Interviewer: The target is a phage tail protein from Bacteroidota: MTSKRYYISLDDKIIGTTELEKADAPMGIVFGQIQFNDIIFGYDFFKKYCLENIIELADSYPEDKFISTRTIEKLKVINEKGIEIKSKGNQVSGMDGDEFEITLEGVAYPFFEEEFPHHVTAYNDQFKESE

The starting minibinder is: KRKMTKAELRKQIAKIKMAAELGYDIEEKVDFFYNLDEYYDVDEDELEEMYEELEKEIKERKRRQ

Here is the predicted structure of the unmutated complex.
């Protein structure tokens, strides 16, 4: 219950997991480190995937093997109950030899507070400490 | 101060770009980014490179609006 795992699906195939352990709750943003299930997933894979599917990259630095995507429509993040975390957009960003990160922006309420009550609580608790 | 890597700097810029494209107000995020060295140990040359990339993006976004 307190430890949540999300499955990352690309073209209906699971490519890894994430905990979505970070958030900007008022903005409807969740993000976290990706644990890929295969070493093939990295800079070259996402660069090729986006090129072949006519998806613009937000950034590509070949010298560092850093990539960040724009929204990949066939990329879905699914909770353990099989429910997709719907958002206005997603982004995969990272660099080979370092961590890759998945970001979901525009996750609507009330779904956000139903799925991520701990992120809402953490946000509200910082106001209690500030007061 | 914790060290912020080049990859982490680029991820921050990537998130700012995404928020801007989706129509969110990015002013606070941009201000935080320009002051990262107050909060993190960052390589000066890497930070200057990232400042240049962020300023270029902001200028291009204003032109498109």
């Amino acid at each position: 219950m307190t430890s949540k795992r999300y499955y990352i699906s690309l073209d209906d195939k699971i490519i890894g997991t994430t905990e979505l352990e970070k958030a900007d709750a008022p903005m409807g943003i969740v993000f976290g480190q990706i644990q890929f299930n295969d070493i093939i997933f990295g800079y070259d894979f996402f660069k090729k995937y986006c090129l072949e599917n006519i998806i613009e990259l937000a950034d590509s630095y070949p010298e560092d093997k850093f990539i960040s995507t724009r929204t990949i429509e066939k990329l879905k993040v699914i909770n353990e109950k099989g429910i997709e975390i719907k958002s206005k957009g997603n982004q995969v960003s990272g660099m080979d030899g370092d961590e890759f990160e998945i970001t979901l922006e525009g996750v609507a309420y009330p779904f956000f507070e139903e799925e991520f009550p701990h992120h809402v609580t953490a946000y509200n608790d910082q106001f209690k400490e500030s007061e | 101060k914790r060290k912020m890597t080049k990859a982490e700097l680029r991820k921050q810029i990537a998130k700012i770009k995404m928020a801007a494209e989706l129509g969110y107000d990015i002013e606070e995020k941009v201000d935080f980014f320009y002051n990262l060295d107050e909060y993190y140990d960052v390589d000066e040359d890497e930070l200057e490179e990232m400042y240049e990339e962020l300023e270029k993006e902001i200028k291009e976004r204003k032109r498109r609006q």

Designer: All structures and outcomes here are computed predictions, plausible but not verified by measurement.

Interviewer: What does the first step, K11I+Y24L, do to the binder?

Designer: It gives a predicted loss. Binder Lys11 lies against target Phe66, Ser93 and Glu101 and hydrogen-bonds to the Glu99 backbone, while binder Tyr24 touches target Met27. Isoleucine has no side-chain donor, which may matter, but the variant cannot be placed reliably.

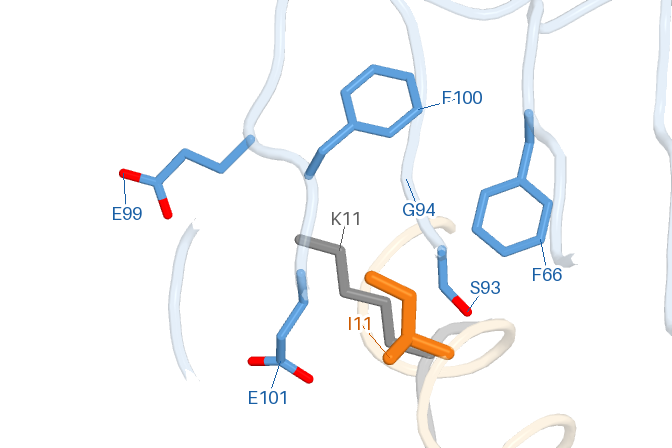
K11I near target Phe66, Ser93, Glu99 and Glu101, with the old side chain gray, the new one orange and target residues blue. Each close-up shows one of several predicted models, with close polar atoms joined by dashes; the text counts only contacts that most of the models share.

Interviewer: What about K15S+K29D?

Designer: It ranks lower, with no dependable binding geometry. Binder Lys15 and Lys29 form salt bridges with target Glu101 and Asp24, respectively. Removing positive charge from beside those acids, and adding a negative one, probably hurts.

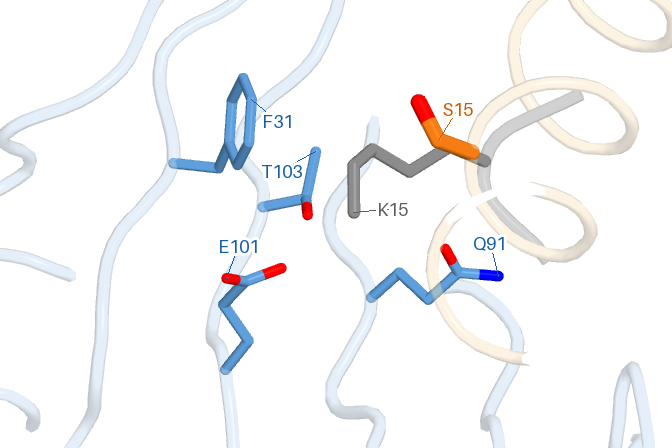
K15S beside target Phe31, Gln91, Glu101 and Thr103.

Interviewer: And L22P?

Designer: The modelled interaction gets weaker, and the placement becomes uncertain. Binder Leu22 rests against target Lys88 and Glu105. Proline offers less reach and may distort the end of the first helix.

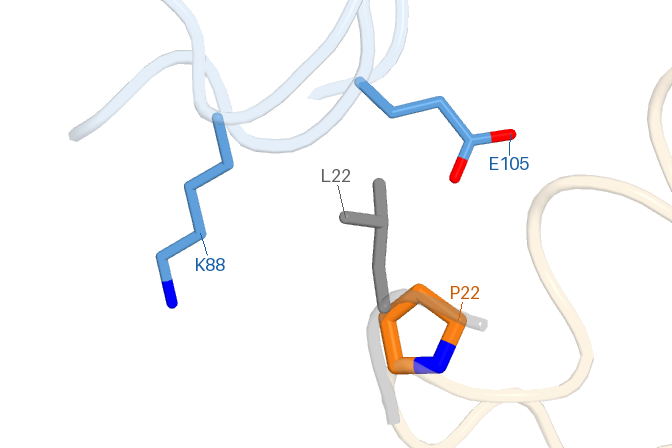
L22P laid onto the earlier design's pose, near target Lys88 and Glu105.

Interviewer: How does A14L+K17N fare?

Designer: It is a predicted loss. Binder Ala14 hydrogen-bonds through its backbone to target Gln91, and binder Lys17 pairs with target Asp59. Leucine might crowd a close approach, and asparagine gives up the charge, but without a trustworthy pose these remain guesses.

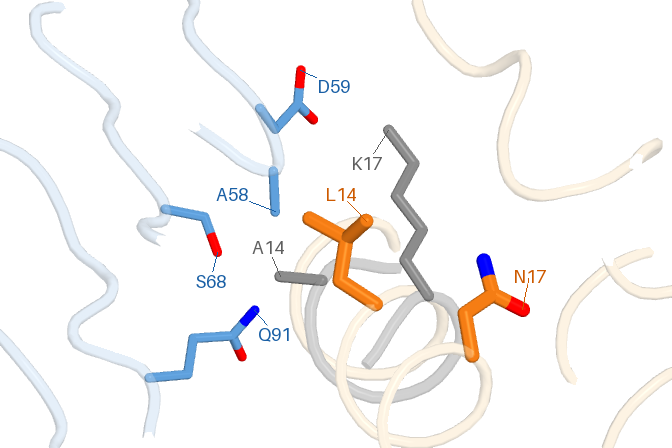
A14L+K17N near target Asp59, Ser68 and Gln91.

Interviewer: What happens with Y24F+Y34K?

Designer: The ranking is essentially unchanged, so the starting design remains the template, the one each step builds on. In the binder's loop, Phe24 keeps tyrosine's contact with target Met27 and adds Gly106. Binder position 34 has no lasting contact either way.

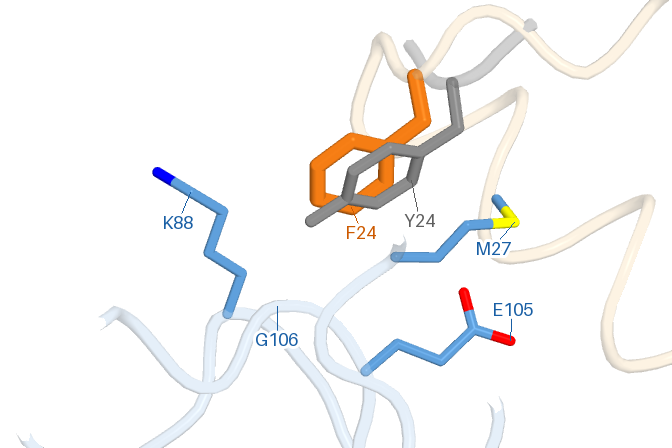
Y24F beside target Met27 and Gly106.

Interviewer: And M18N+A19L?

Designer: That ranks higher and becomes the template. Binder Met18 lay across target Gly89, Asn90, Gln91 and Glu105. Asparagine stays against Gln91 and hydrogen-bonds to Glu105 and the Asn90 backbone. Binder Ala19 only grazed target Glu105, whereas leucine covers Met27, Ile29 and Glu105. Better polar pairing, fuller hydrophobic packing or both could be responsible.

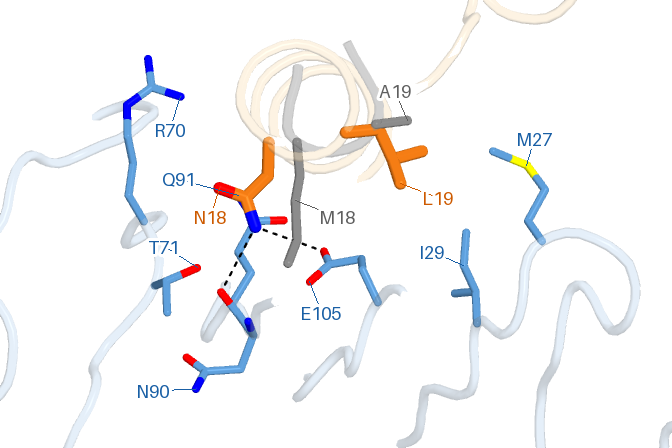
M18N+A19L among target Met27, Ile29, Asn90, Gln91 and Glu105.

Interviewer: What comes of R10L+N18Q+R61Q?

Designer: A predicted gain, and all three mutations carry forward. Binder Leu10 gives up arginine's salt bridge to target Asp64 but stays against the rings of Tyr61 and Phe66. The longer binder Gln18 keeps asparagine's hydrogen bonds and also reaches target Thr71. R61Q removes a positive charge near target Arg70, plausibly easing repulsion, although binder Glu21 loses its salt bridge there. No single mutation can take the credit.

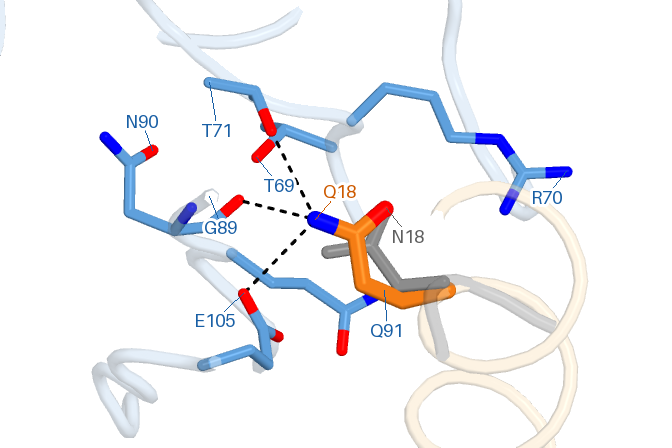
N18Q near target Thr71, Asn90, Gln91 and Glu105.

Interviewer: What does E49K do?

Designer: It ranks about level and is not kept. Neither side chain at this third-helix position holds on to the target, which may be why reversing the charge matters little.

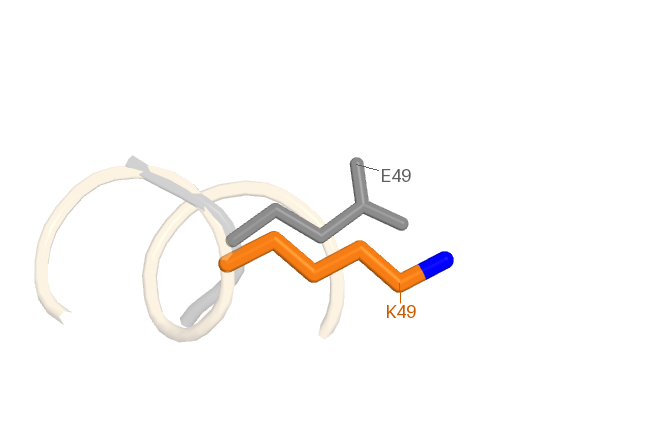
E49K, with no target residue close enough to draw.

Interviewer: And L10R+Q18R?

Designer: The modelled interaction gets far weaker, and no reliable pose emerges. Binder Arg10 was accommodated earlier, so suspicion falls on Arg18. It may be too long for the site where glutamine bonds to target Thr71, Asn90 and Glu105.

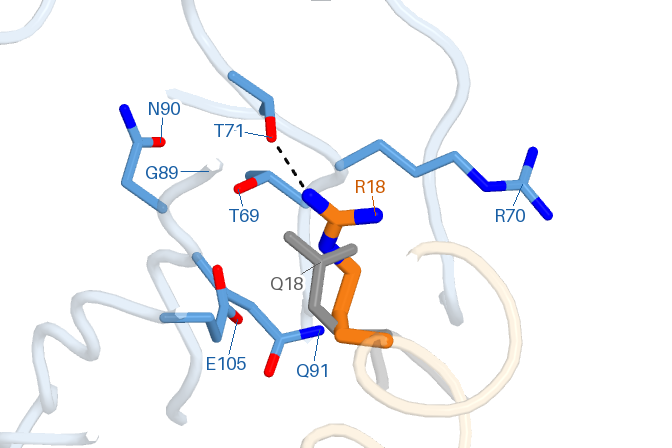
Q18R near target Arg70, Thr71, Asn90 and Glu105.

Interviewer: How about K11F+Q18R?

Designer: This is a large predicted loss, again with uncertain placement. The shared mutation adds to the case against binder Arg18, though neither step isolates it. Binder Phe11 also cannot replace lysine's hydrogen bond to the target Glu99 backbone.

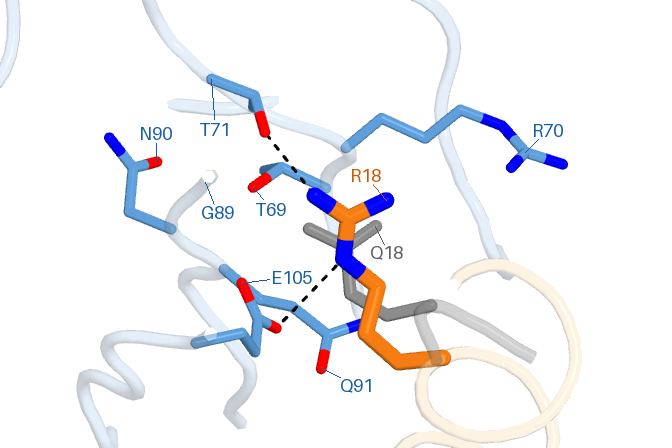
Q18R with target Thr71, Gln91 and Glu105.

Interviewer: Where does K15R+L19A land?

Designer: It ranks lower than the template. Binder Arg15 preserves lysine's contacts with target Phe31 and Glu101 and adds Thr103 and Gln91. Binder Ala19, however, loses target Ile29 and only skims Met27 and Glu105. The missing leucine bulk seems the likelier cause.

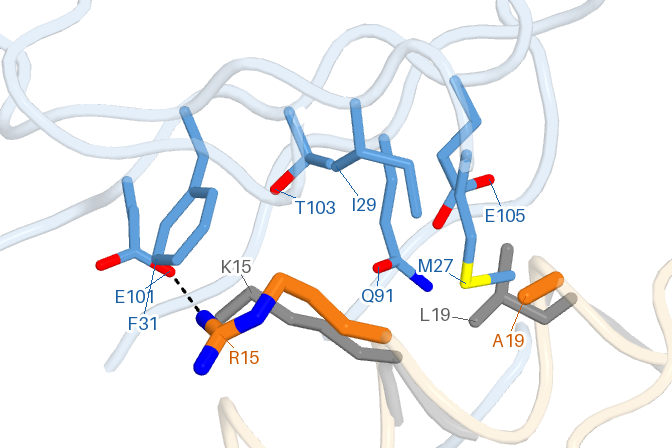
K15R+L19A near target Met27, Ile29, Phe31 and Glu101.

Interviewer: And K11R+Q18L?

Designer: The modelled interaction weakens. Binder Arg11 trades a hydrogen bond to the target backbone for salt bridges with target Asp98 and Glu99. Binder Leu18 still lies against target Gln91 and Glu105 but cannot make glutamine's hydrogen bonds. That suggests this polar site rewards more than packing, though either mutation could contribute.

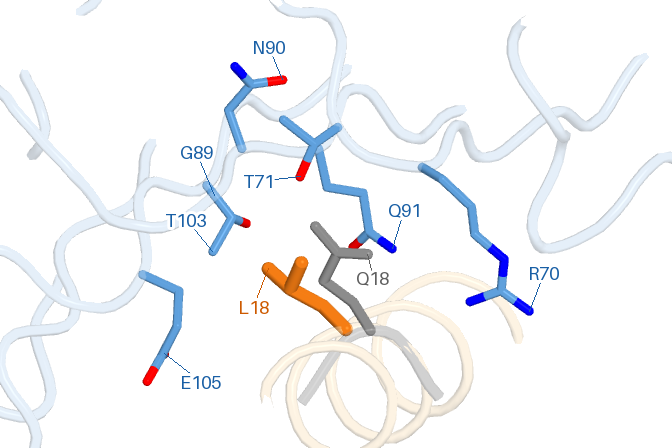
Q18L beside target Asn90, Gln91, Thr103 and Glu105.

Interviewer: What about Y24F+E46L?

Designer: It brings a predicted gain and becomes the template. In the preceding template, binder Tyr24 touches target Met27 and hydrogen-bonds to the Gly106 backbone. Phenylalanine drops that bond and settles against Met27, Glu105 and Gly106. Binder position 46 makes no persistent contact before or after. Since Y24F+Y34K was neutral, the benefit may depend on the intervening mutations or on E46L.

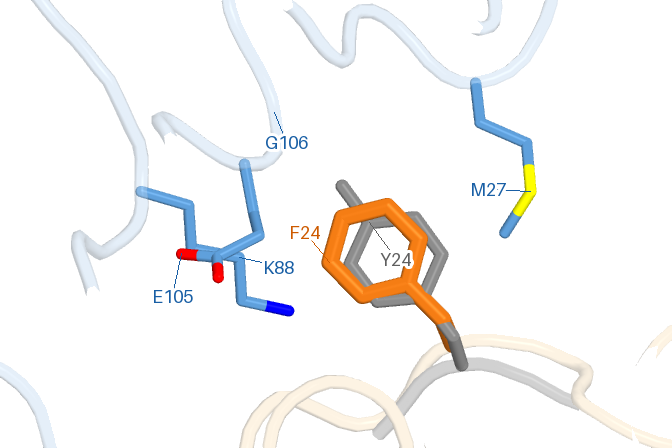
Y24F near target Met27, Lys88, Glu105 and Gly106.

Interviewer: How does L22Y do?

Designer: It ranks far lower. Binder Tyr22 stays against target Lys88 and Gly89 and hydrogen-bonds to Thr71, but loses leucine's Glu105 contact and the backbone hydrogen bond to Lys88. Binder Phe24 also leaves target Gly106. The larger ring may disturb the fit of this whole corner.

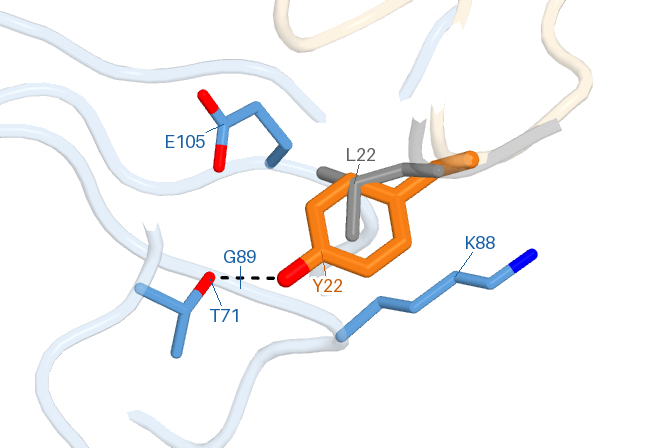
L22Y among target Thr71, Lys88, Gly89 and Glu105.

Interviewer: And M50L?

Designer: The modelled interaction gets stronger, so the mutation joins the template. Like methionine, binder Leu50 only brushes target Tyr61, so its own contacts do not explain the result. Binder Glu53 gains a hydrogen bond to that tyrosine, perhaps through a shift in the third helix.

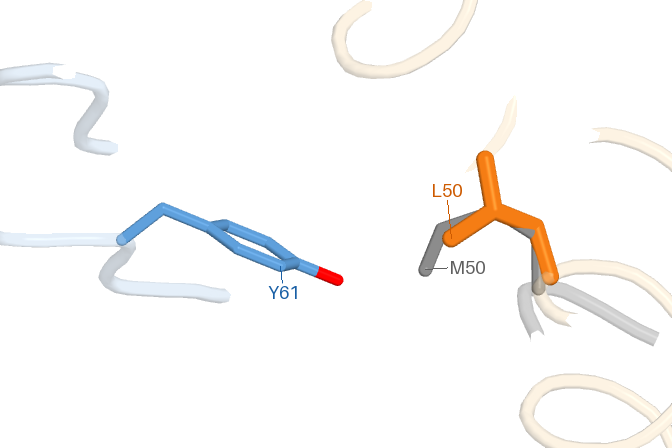
M50L near target Tyr61.

Interviewer: What is the effect of Q18N+F32M?

Designer: A predicted loss. Binder Asn18 keeps the bonds to target Asn90 and Glu105 but no longer reaches Thr71, while binder position 32 has no stable contact either way. The shorter amide is the likely cause, even though binder Glu21 regains its salt bridge with target Arg70.

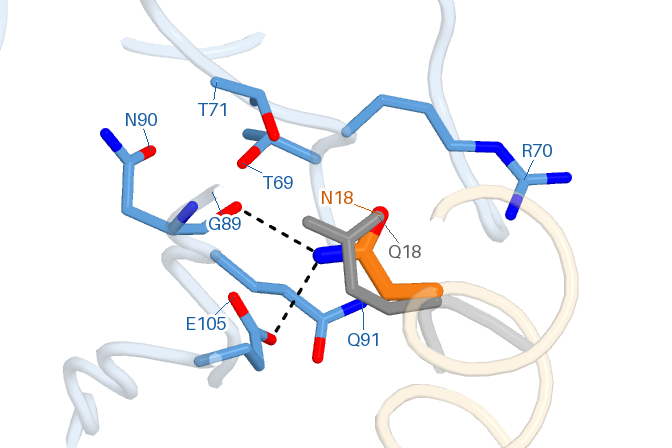
Q18N beside target Arg70, Thr71, Asn90 and Glu105.

Interviewer: Which design is best overall?

Designer: The template carrying R10L+M18Q+A19L+Y24F+E46L+M50L+R61Q, which ranks far higher than the start and has a confidently predicted interface: KRKMTKAELLKQIAKIKQLAELGFDIEEKVDFFYNLDEYYDVDEDLLEELYEELEKEIKEQKRRQ

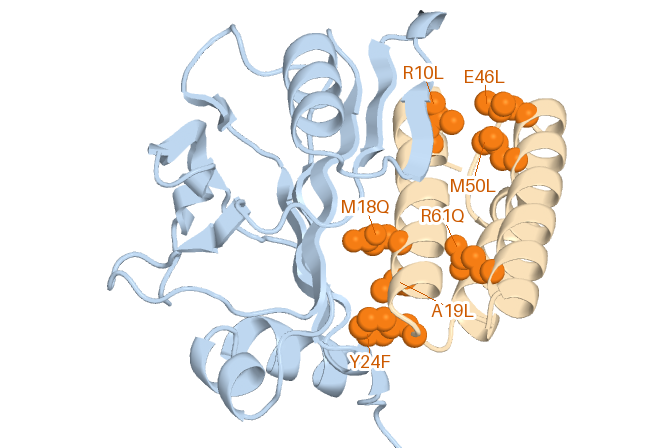
The whole final complex, with the target pale blue, the binder pale orange and side chains that differ from the start as orange spheres.

Interviewer: What does this target want from a binder?

Designer: The predictions favor an interface carried by the first helix, with a polar residue set among hydrophobic ones. At binder position 18 they favor glutamine, long enough to link target Thr71, Glu105 and the Asn90 backbone. Around it, binder Leu19 covers target Ile29, binder Leu22 meets target Lys88 and Gly89, and the binder loop's Phe24 lies on target Met27, with each also touching target Glu105. Further along, binder Leu10 suits target Tyr61 and Phe66.

The favored design keeps binder Lys15, Lys17 and Lys29 opposite target Glu101, Asp59 and Asp24, and binder Lys11 at the target Glu99 backbone. Its third helix has leucine at 50 and a neutral residue at 61.

The predictions disfavor proline or tyrosine at binder position 22. Less certainly, because those mutations came in pairs, they disfavor arginine, leucine or the shorter asparagine in place of Gln18, alanine at 19, and removing the interface lysines' positive charge.